Biochemist: The target is the LuxR C-terminal-related transcriptional regulator from Leptothrix ochracea: MEILMVDDHVLFRDGLALMMTQCFPHVVLREAASLSSAIKQLRRPPAVEMVLLDLGLSDSSGLDSIDRLRKIAPDVTLIVLSGDDRPETVVASIERGAAGFIPKTARSGVIETGLRTVIEGGVYIPRAAVQLVRGVAPGEGKGWAEVGLSQRQIEVLYGLSAGDATKTIARHMNVAESTIKTHLVGIYRKLGVTSRTEAVLAAARYGLLDNLLSTQRHP

The starting minibinder is: EEEEEEEEDEEDDEEDEEEFERLLEKLARLRKRIRKIEESDEDEEEKRRKKRKLYNTFFDYIQVGSEAGLEEEAEKEVKRFKKEKKRR

Structure prediction before any mutation:
Amino acid sequence: MEILMVDDHVLFRDGLALMMTQCFPHVVLREAASLSSAIKQLRRPPAVEMVLLDLGLSDSSGLDSIDRLRKIAPDVTLIVLSGDDRPETVVASIERGAAGFIPKTARSGVIETGLRTVIEGGVYIPRAAVQLVRGVAPGEGKGWAEVGLSQRQIEVLYGLSAGDATKTIARHMNVAESTIKTHLVGIYRKLGVTSRTEAVLAAARYGLLDNLLSTQRHP
Amino acid sequence: EEEEEEEEDEEDDEEDEEEFERLLEKLARLRKRIRKIEESDEDEEEKRRKKRKLYNTFFDYIQVGSEAGLEEEAEKEVKRFKKEKKRR
């Protein structure tokens, strides 16, 4: 798996690279210290599958770097790894097309868990950002009952919100992984989103996860 | 980043230097433990399992050095760890 780390803070980048080499032996890590260097790297084979993007790059400002990378490499999974972890920044990152957000300010165990989650294909969003949007429906006025998610789709959303990859959700539900992917298409259509990360955020906005998360049990 | 924007006072500098010296001793012990694991007869999966927590601890210590304004010294330690790993 080819991952490009984009961070101009040399100490953090080098320290994380050492940790990632030990924790994720299947990852081939490439590094860039600037957005312009990252763009050059994205054009070089082998194809990069994931970008770990710092928002504090010297040659770009905050969320604009997300827009630049999404435009140039729309097929790459973009994970924000940033010290600016205010819930508003996290939400804005996801809305601009980031597939996940891991705070740089967290302890190494939390960073490793977040990286493992996203590398394995799960969704990682800081809880404070989910709580910020809780109960704030998009401007369409669509309510929970109008979304019309099936019981199986709700189970998939539980797994996504827990950070589980599609393989893990499939195993827990005792179905093929292709069945989970079919459920995801239906979920995306019903929630009006295009990614699993957006699906988790949208579910929080509609208040769908409030009820599910608070009970820990299902009917 | 926010950690790079912290200012240091003269009294904070003296306390940070003492804390960093203790940090360097901890880092040296970590490197020694990692070397022992690398030199052992265990298979690569077992070596990786044992080293995982040590590299996490290394990362946390490097972040402590950065927060204390001792980034240049912490960079030297990262380079030492990178050099040791490449030899293996």

Structural biologist: All structures here are modeled, and the binding outcomes drawn from them are predictions rather than measurements.

Biochemist: What do p.Arg35Glu and p.Val78Ala do to the binder?

Structural biologist: This mutant is expected to be a weaker binder, so the start remains the reference. These mutations sit in the first and third helices, but neither design docks convincingly, so contacts offer no explanation.

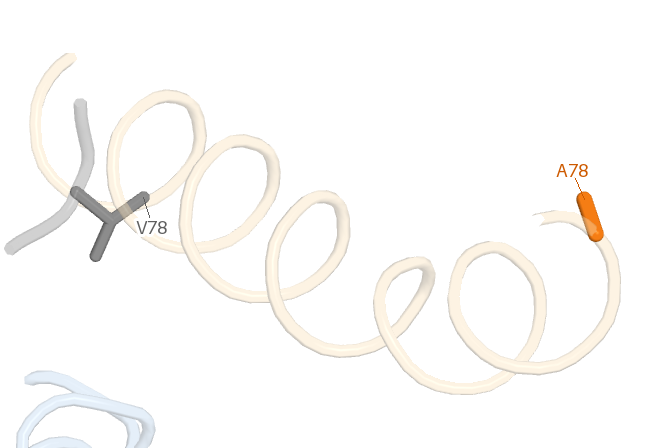
Mutation p.Val78Ala, with the old binder overlaid on the new pose and no target residue near enough to draw (close-ups show old side chains gray, new ones orange, target residues blue). Only one of the repeated predictions is pictured each time, with dashes for its possible hydrogen bonds; the text counts only contacts that most of the models share.

Biochemist: And p.Glu39Ala with p.Asn56Gly?

Structural biologist: We expect a stronger binder, which becomes the reference. A credible pose emerges, with the backbone of Gly56, in the second helix, hydrogen-bonding to target Ser108. Ala39 makes no lasting contact. Lacking a side chain, glycine may allow a closer approach.

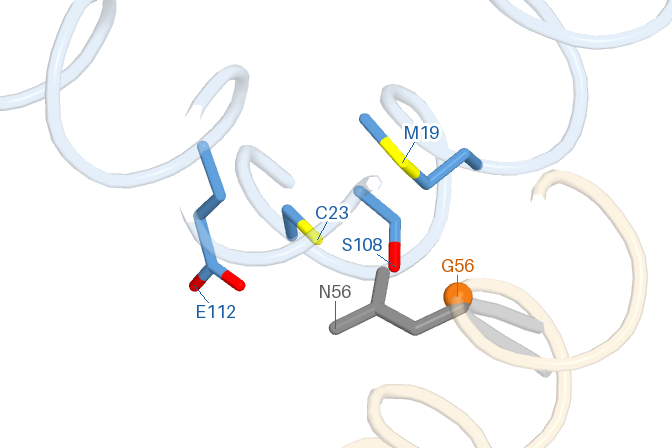
Mutation p.Asn56Gly with target Met19, Cys23, Ser108 and Glu112.

Biochemist: What about p.Gly56Glu and p.Glu75Tyr?

Structural biologist: A much weaker binder is expected. Previously Gly56 bonded to target Ser108, and Glu75, in the third helix, rested against target Leu11; now the pose is uncertain. Either larger side chain could crowd the interface.

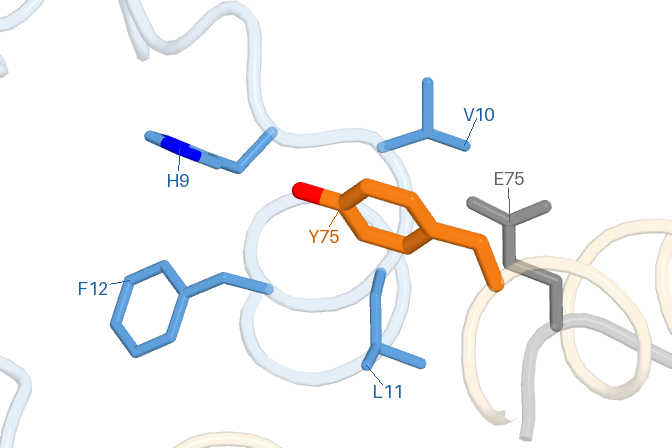
Mutation p.Glu75Tyr with target His9, Val10, Leu11 and Phe12.

Biochemist: How do p.Asp41Asn, p.Glu75Leu and p.Arg88Gln fare?

Structural biologist: Together they give an expected stronger binder and our new reference. Glu75 met only target Leu11, whereas Leu75 also reaches Val10, plausibly suiting this nonpolar patch better than a charge. Loop positions 41 and 88 hold no stable contact before or after.

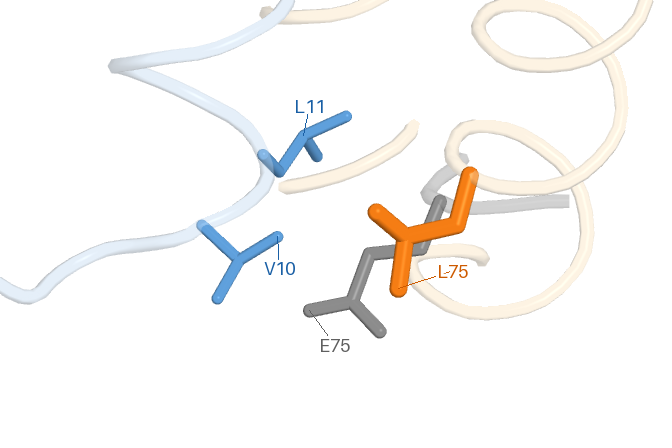
Mutation p.Glu75Leu with target Val10 and Leu11.

Biochemist: Next, p.Arg52His, p.Tyr55Phe and p.Lys82Pro?

Structural biologist: That is expected to be a far weaker binder, without reliable docking. In the reference, Arg52 touches target Cys23, Tyr55 lies against target Leu18 and Gln22, and Lys82 forms a salt bridge with target Asp14. Proline removes that charge and may distort the third helix.

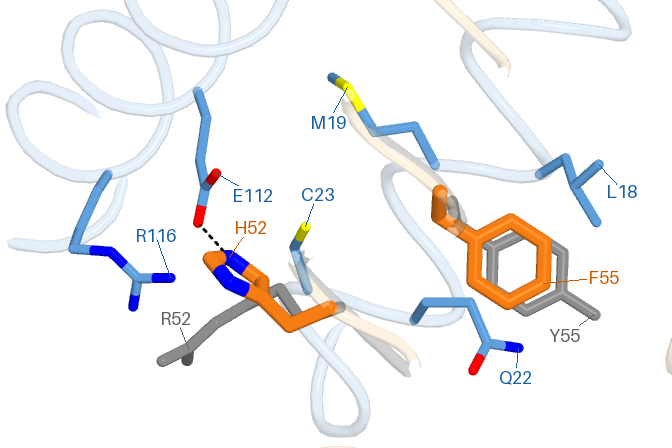
Mutations p.Arg52His and p.Tyr55Phe with target Leu18, Met19, Gln22, Cys23, Glu112 and Arg116.

Biochemist: And p.Asp60Arg, p.Ala74Ile and p.Lys82Asn?

Structural biologist: The prediction is a much weaker binder, with no dependable pose. Asp60 hydrogen-bonded to target Ser108 beside Arg107, which might repel an arriving arginine. Isoleucine may be too bulky where Ala74 met target Leu11, and asparagine cannot replace Lys82's salt bridge.

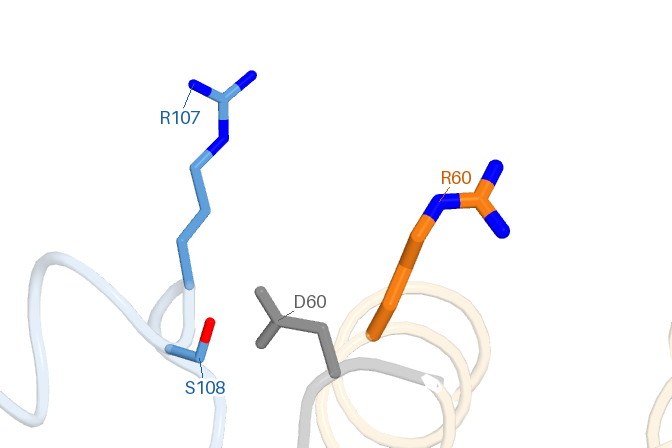
Mutation p.Asp60Arg with target Arg107 and Ser108.

Biochemist: What happens with p.Lys51Tyr and p.Gln63Met?

Structural biologist: This pair is expected to make a much stronger binder, and becomes the reference. In the second helix, Lys51 only grazed target Gln22, and Gln63 target Phe12 and Lys104. Now Tyr51 rests on Gln22 and Met63 on Phe12, while binder Lys85 gains target Leu18 and Gln22. Fuller packing probably helps, though the mutations' shares are unknown.

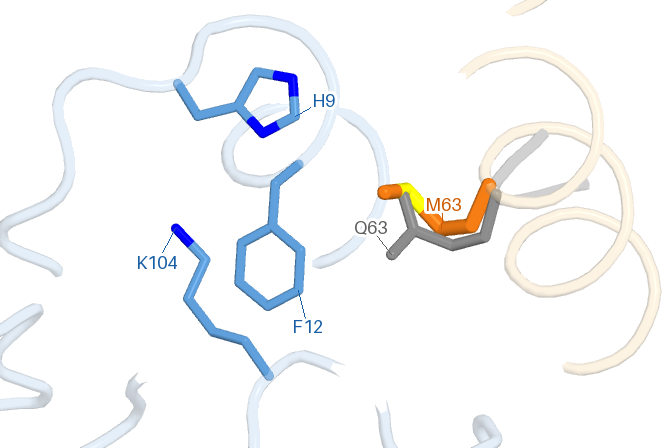
Mutation p.Gln63Met with target His9, Phe12 and Lys104.

Biochemist: What about p.Ile62Leu alone?

Structural biologist: It is expected to be a far weaker binder. Both isomers contact target Leu11, but other contacts shift. Binder Met63 gains Leu11 and binder Phe81 gains target Leu18, while binder Phe58 and Lys85 lose Leu18, and Lys85 also loses target Gln22. Isoleucine's shape may seat the helices better.

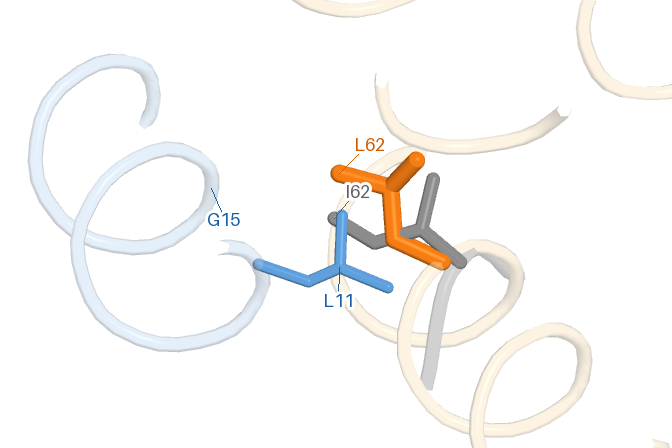
Mutation p.Ile62Leu with target Leu11 and Gly15.

Biochemist: And p.Arg52Phe with p.Lys85Pro?

Structural biologist: Expect a weaker binder. Phe52 lies against target Cys23, Phe24, Glu112 and Arg116, but forfeits Arg52's salt bridge to Glu112. Pro85 gives up target Leu18 and Gln22, and binder Lys82 packs less against target Asp14. These losses apparently outweigh the added packing.

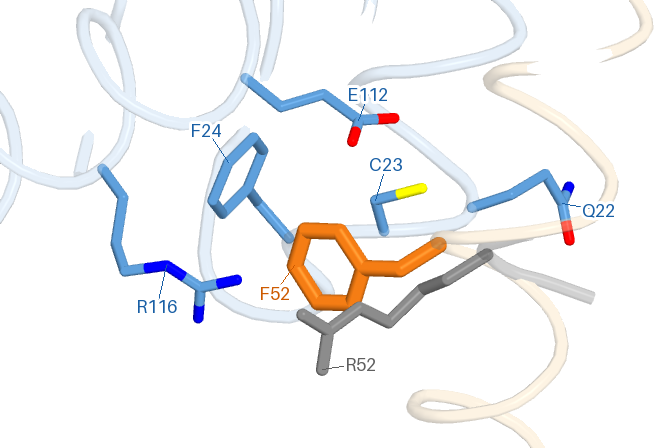
Mutation p.Arg52Phe with target Gln22, Cys23, Phe24, Glu112 and Arg116.

Biochemist: How does p.Ile62Lys do?

Structural biologist: A far weaker binder is expected, and its placement becomes uncertain. Ile62 sat against target Leu11, a greasy surface that probably accommodates a charge poorly.

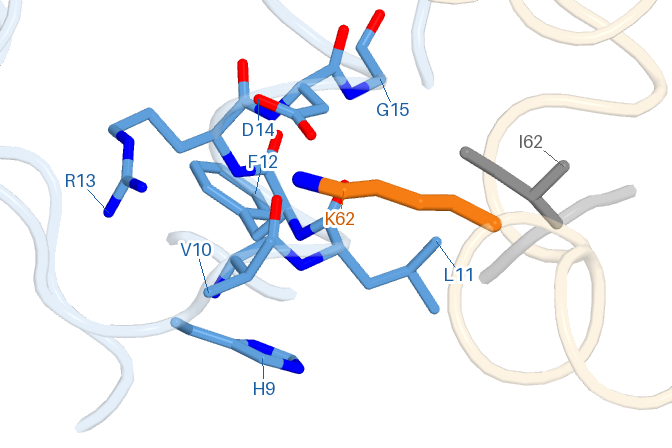
Mutation p.Ile62Lys overlaid on the earlier pose, with target residues His9 through Gly15.

Biochemist: Then p.Tyr51Phe and p.Arg52Lys?

Structural biologist: The mutant is expected to be a much weaker binder. Phe51 still touches target Gln22, and Lys52 keeps the salt bridge to target Glu112, although binder positions 52 and 85 both lose Gln22. Such modest changes don't fully explain the drop.

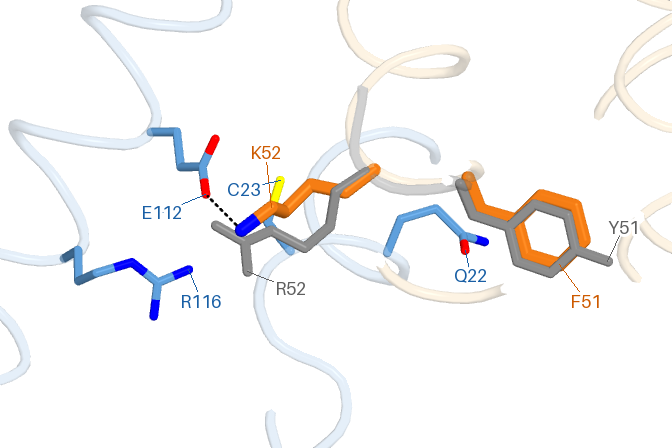
Mutations p.Arg52Lys and p.Tyr51Phe with target Gln22, Cys23, Glu112 and Arg116.

Biochemist: What of p.Arg52Gln, p.Phe59Tyr and p.Lys85Asn?

Structural biologist: They yield an expected much weaker binder. Gln52 cannot form the salt bridge, though Asn85 hydrogen-bonds to target Gln22. Tyr59 keeps most of Phe59's largely nonpolar pocket and bonds to target Lys104's backbone, but loses target Gly15. Third-helix contacts with target His9, Val10 and Leu11 also drop away, suggesting the binder shifts.

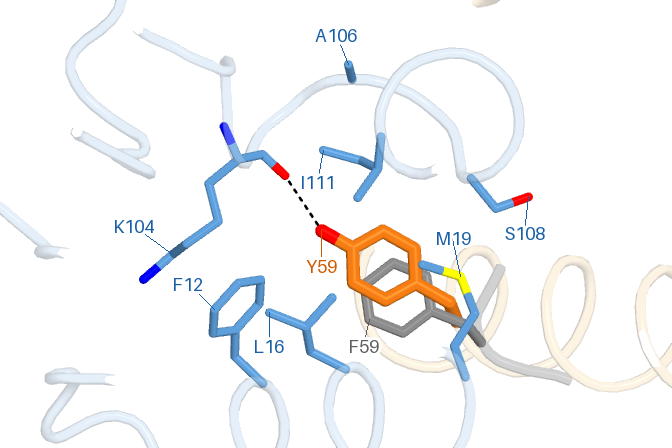
Mutation p.Phe59Tyr with target Phe12, Leu16, Met19, Lys104, Ala106, Ser108 and Ile111.

Biochemist: And p.Ile62Glu with p.Lys82Asp?

Structural biologist: We expect a far weaker binder, lacking a trustworthy pose. Glu62 would put a charge against target Leu11, and Asp82 would swap attraction to target Asp14 for repulsion. Either could be responsible.

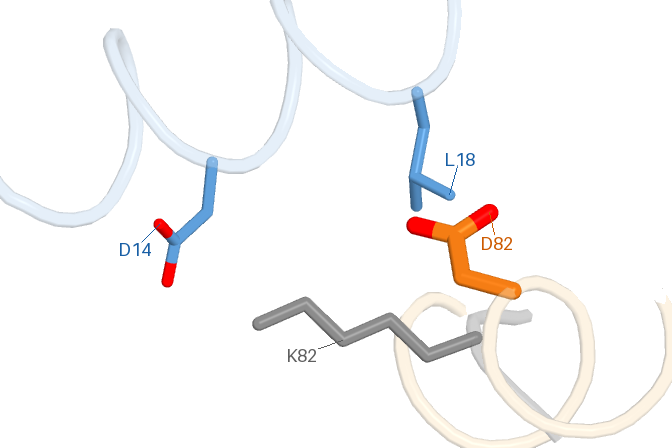
Mutation p.Lys82Asp overlaid on the earlier pose, with target Asp14 and Leu18.

Biochemist: What about p.Met63Leu and p.Lys82Met?

Structural biologist: A much weaker binder is the expectation, with docking unresolved. Branched leucine may fit target Phe12 less well than flexible Met63, and Met82 has roughly lysine's reach without its charge for target Asp14.

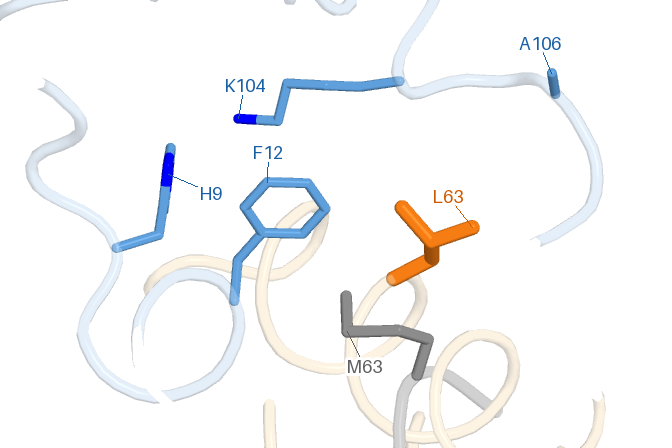
Mutation p.Met63Leu with target His9, Phe12, Lys104 and Ala106.

Biochemist: And p.Lys85Gln?

Structural biologist: This one is expected to be a stronger binder, and becomes the reference. Lys85 leaned on target Leu18 and Gln22. Gln85 touches Leu18 and target Thr21 and hydrogen-bonds to Leu18's backbone, which may secure the end of the third helix.

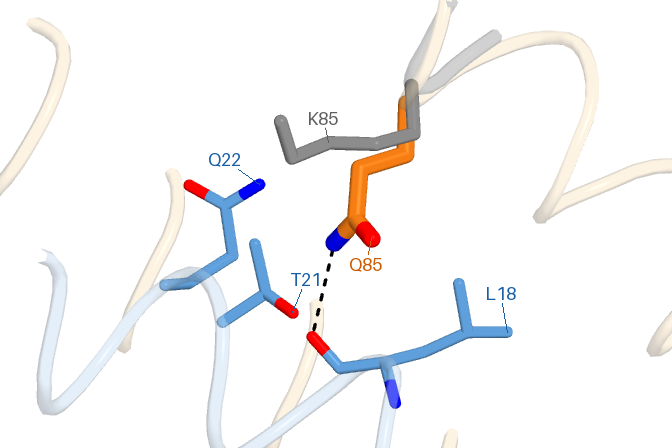
Mutation p.Lys85Gln with target Leu18, Thr21 and Gln22.

Biochemist: Which design comes out best overall?

Structural biologist: That last mutant, expected to be a far stronger binder than the start, with a confidently modeled interface: EEEEEEEEDEEDDEEDEEEFERLLEKLARLRKRIRKIEASNEDEEEKRRKYRKLYGTFFDYIMVGSEAGLEEEALKEVKRFKKEQKRQ

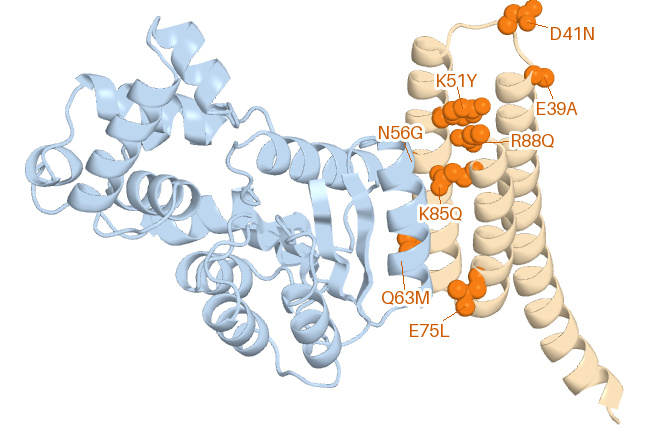
The final complex, with the target pale blue, the binder pale orange and side chains differing from the start as orange spheres.

Biochemist: So what does this target want?

Structural biologist: The predictions favor a nonpolar core on the binder's second and third helices. Phe59 nestles among target Phe12, Leu16, Met19 and Ile111, and Met63 covers Phe12. Ile62, Ala74 and Leu75 meet target Leu11, while aromatic Tyr51, Tyr55 and Phe58 line target Leu18 and Gln22.

Around that core, they favor tiny Gly56 and hydrogen-bonding Asp60 at target Ser108, positive Lys82 opposite target Asp14, Gln85 at target Leu18's backbone, and Arg52 by target Gln22 and Cys23, although its salt bridge is absent from the final model.

They argue most clearly against a charge, or even leucine, at binder position 62. Enlarging Gly56, introducing third-helix prolines and replacing Arg52 or Lys82 also look unfavorable, but those mutations always come with others, so their individual costs remain uncertain.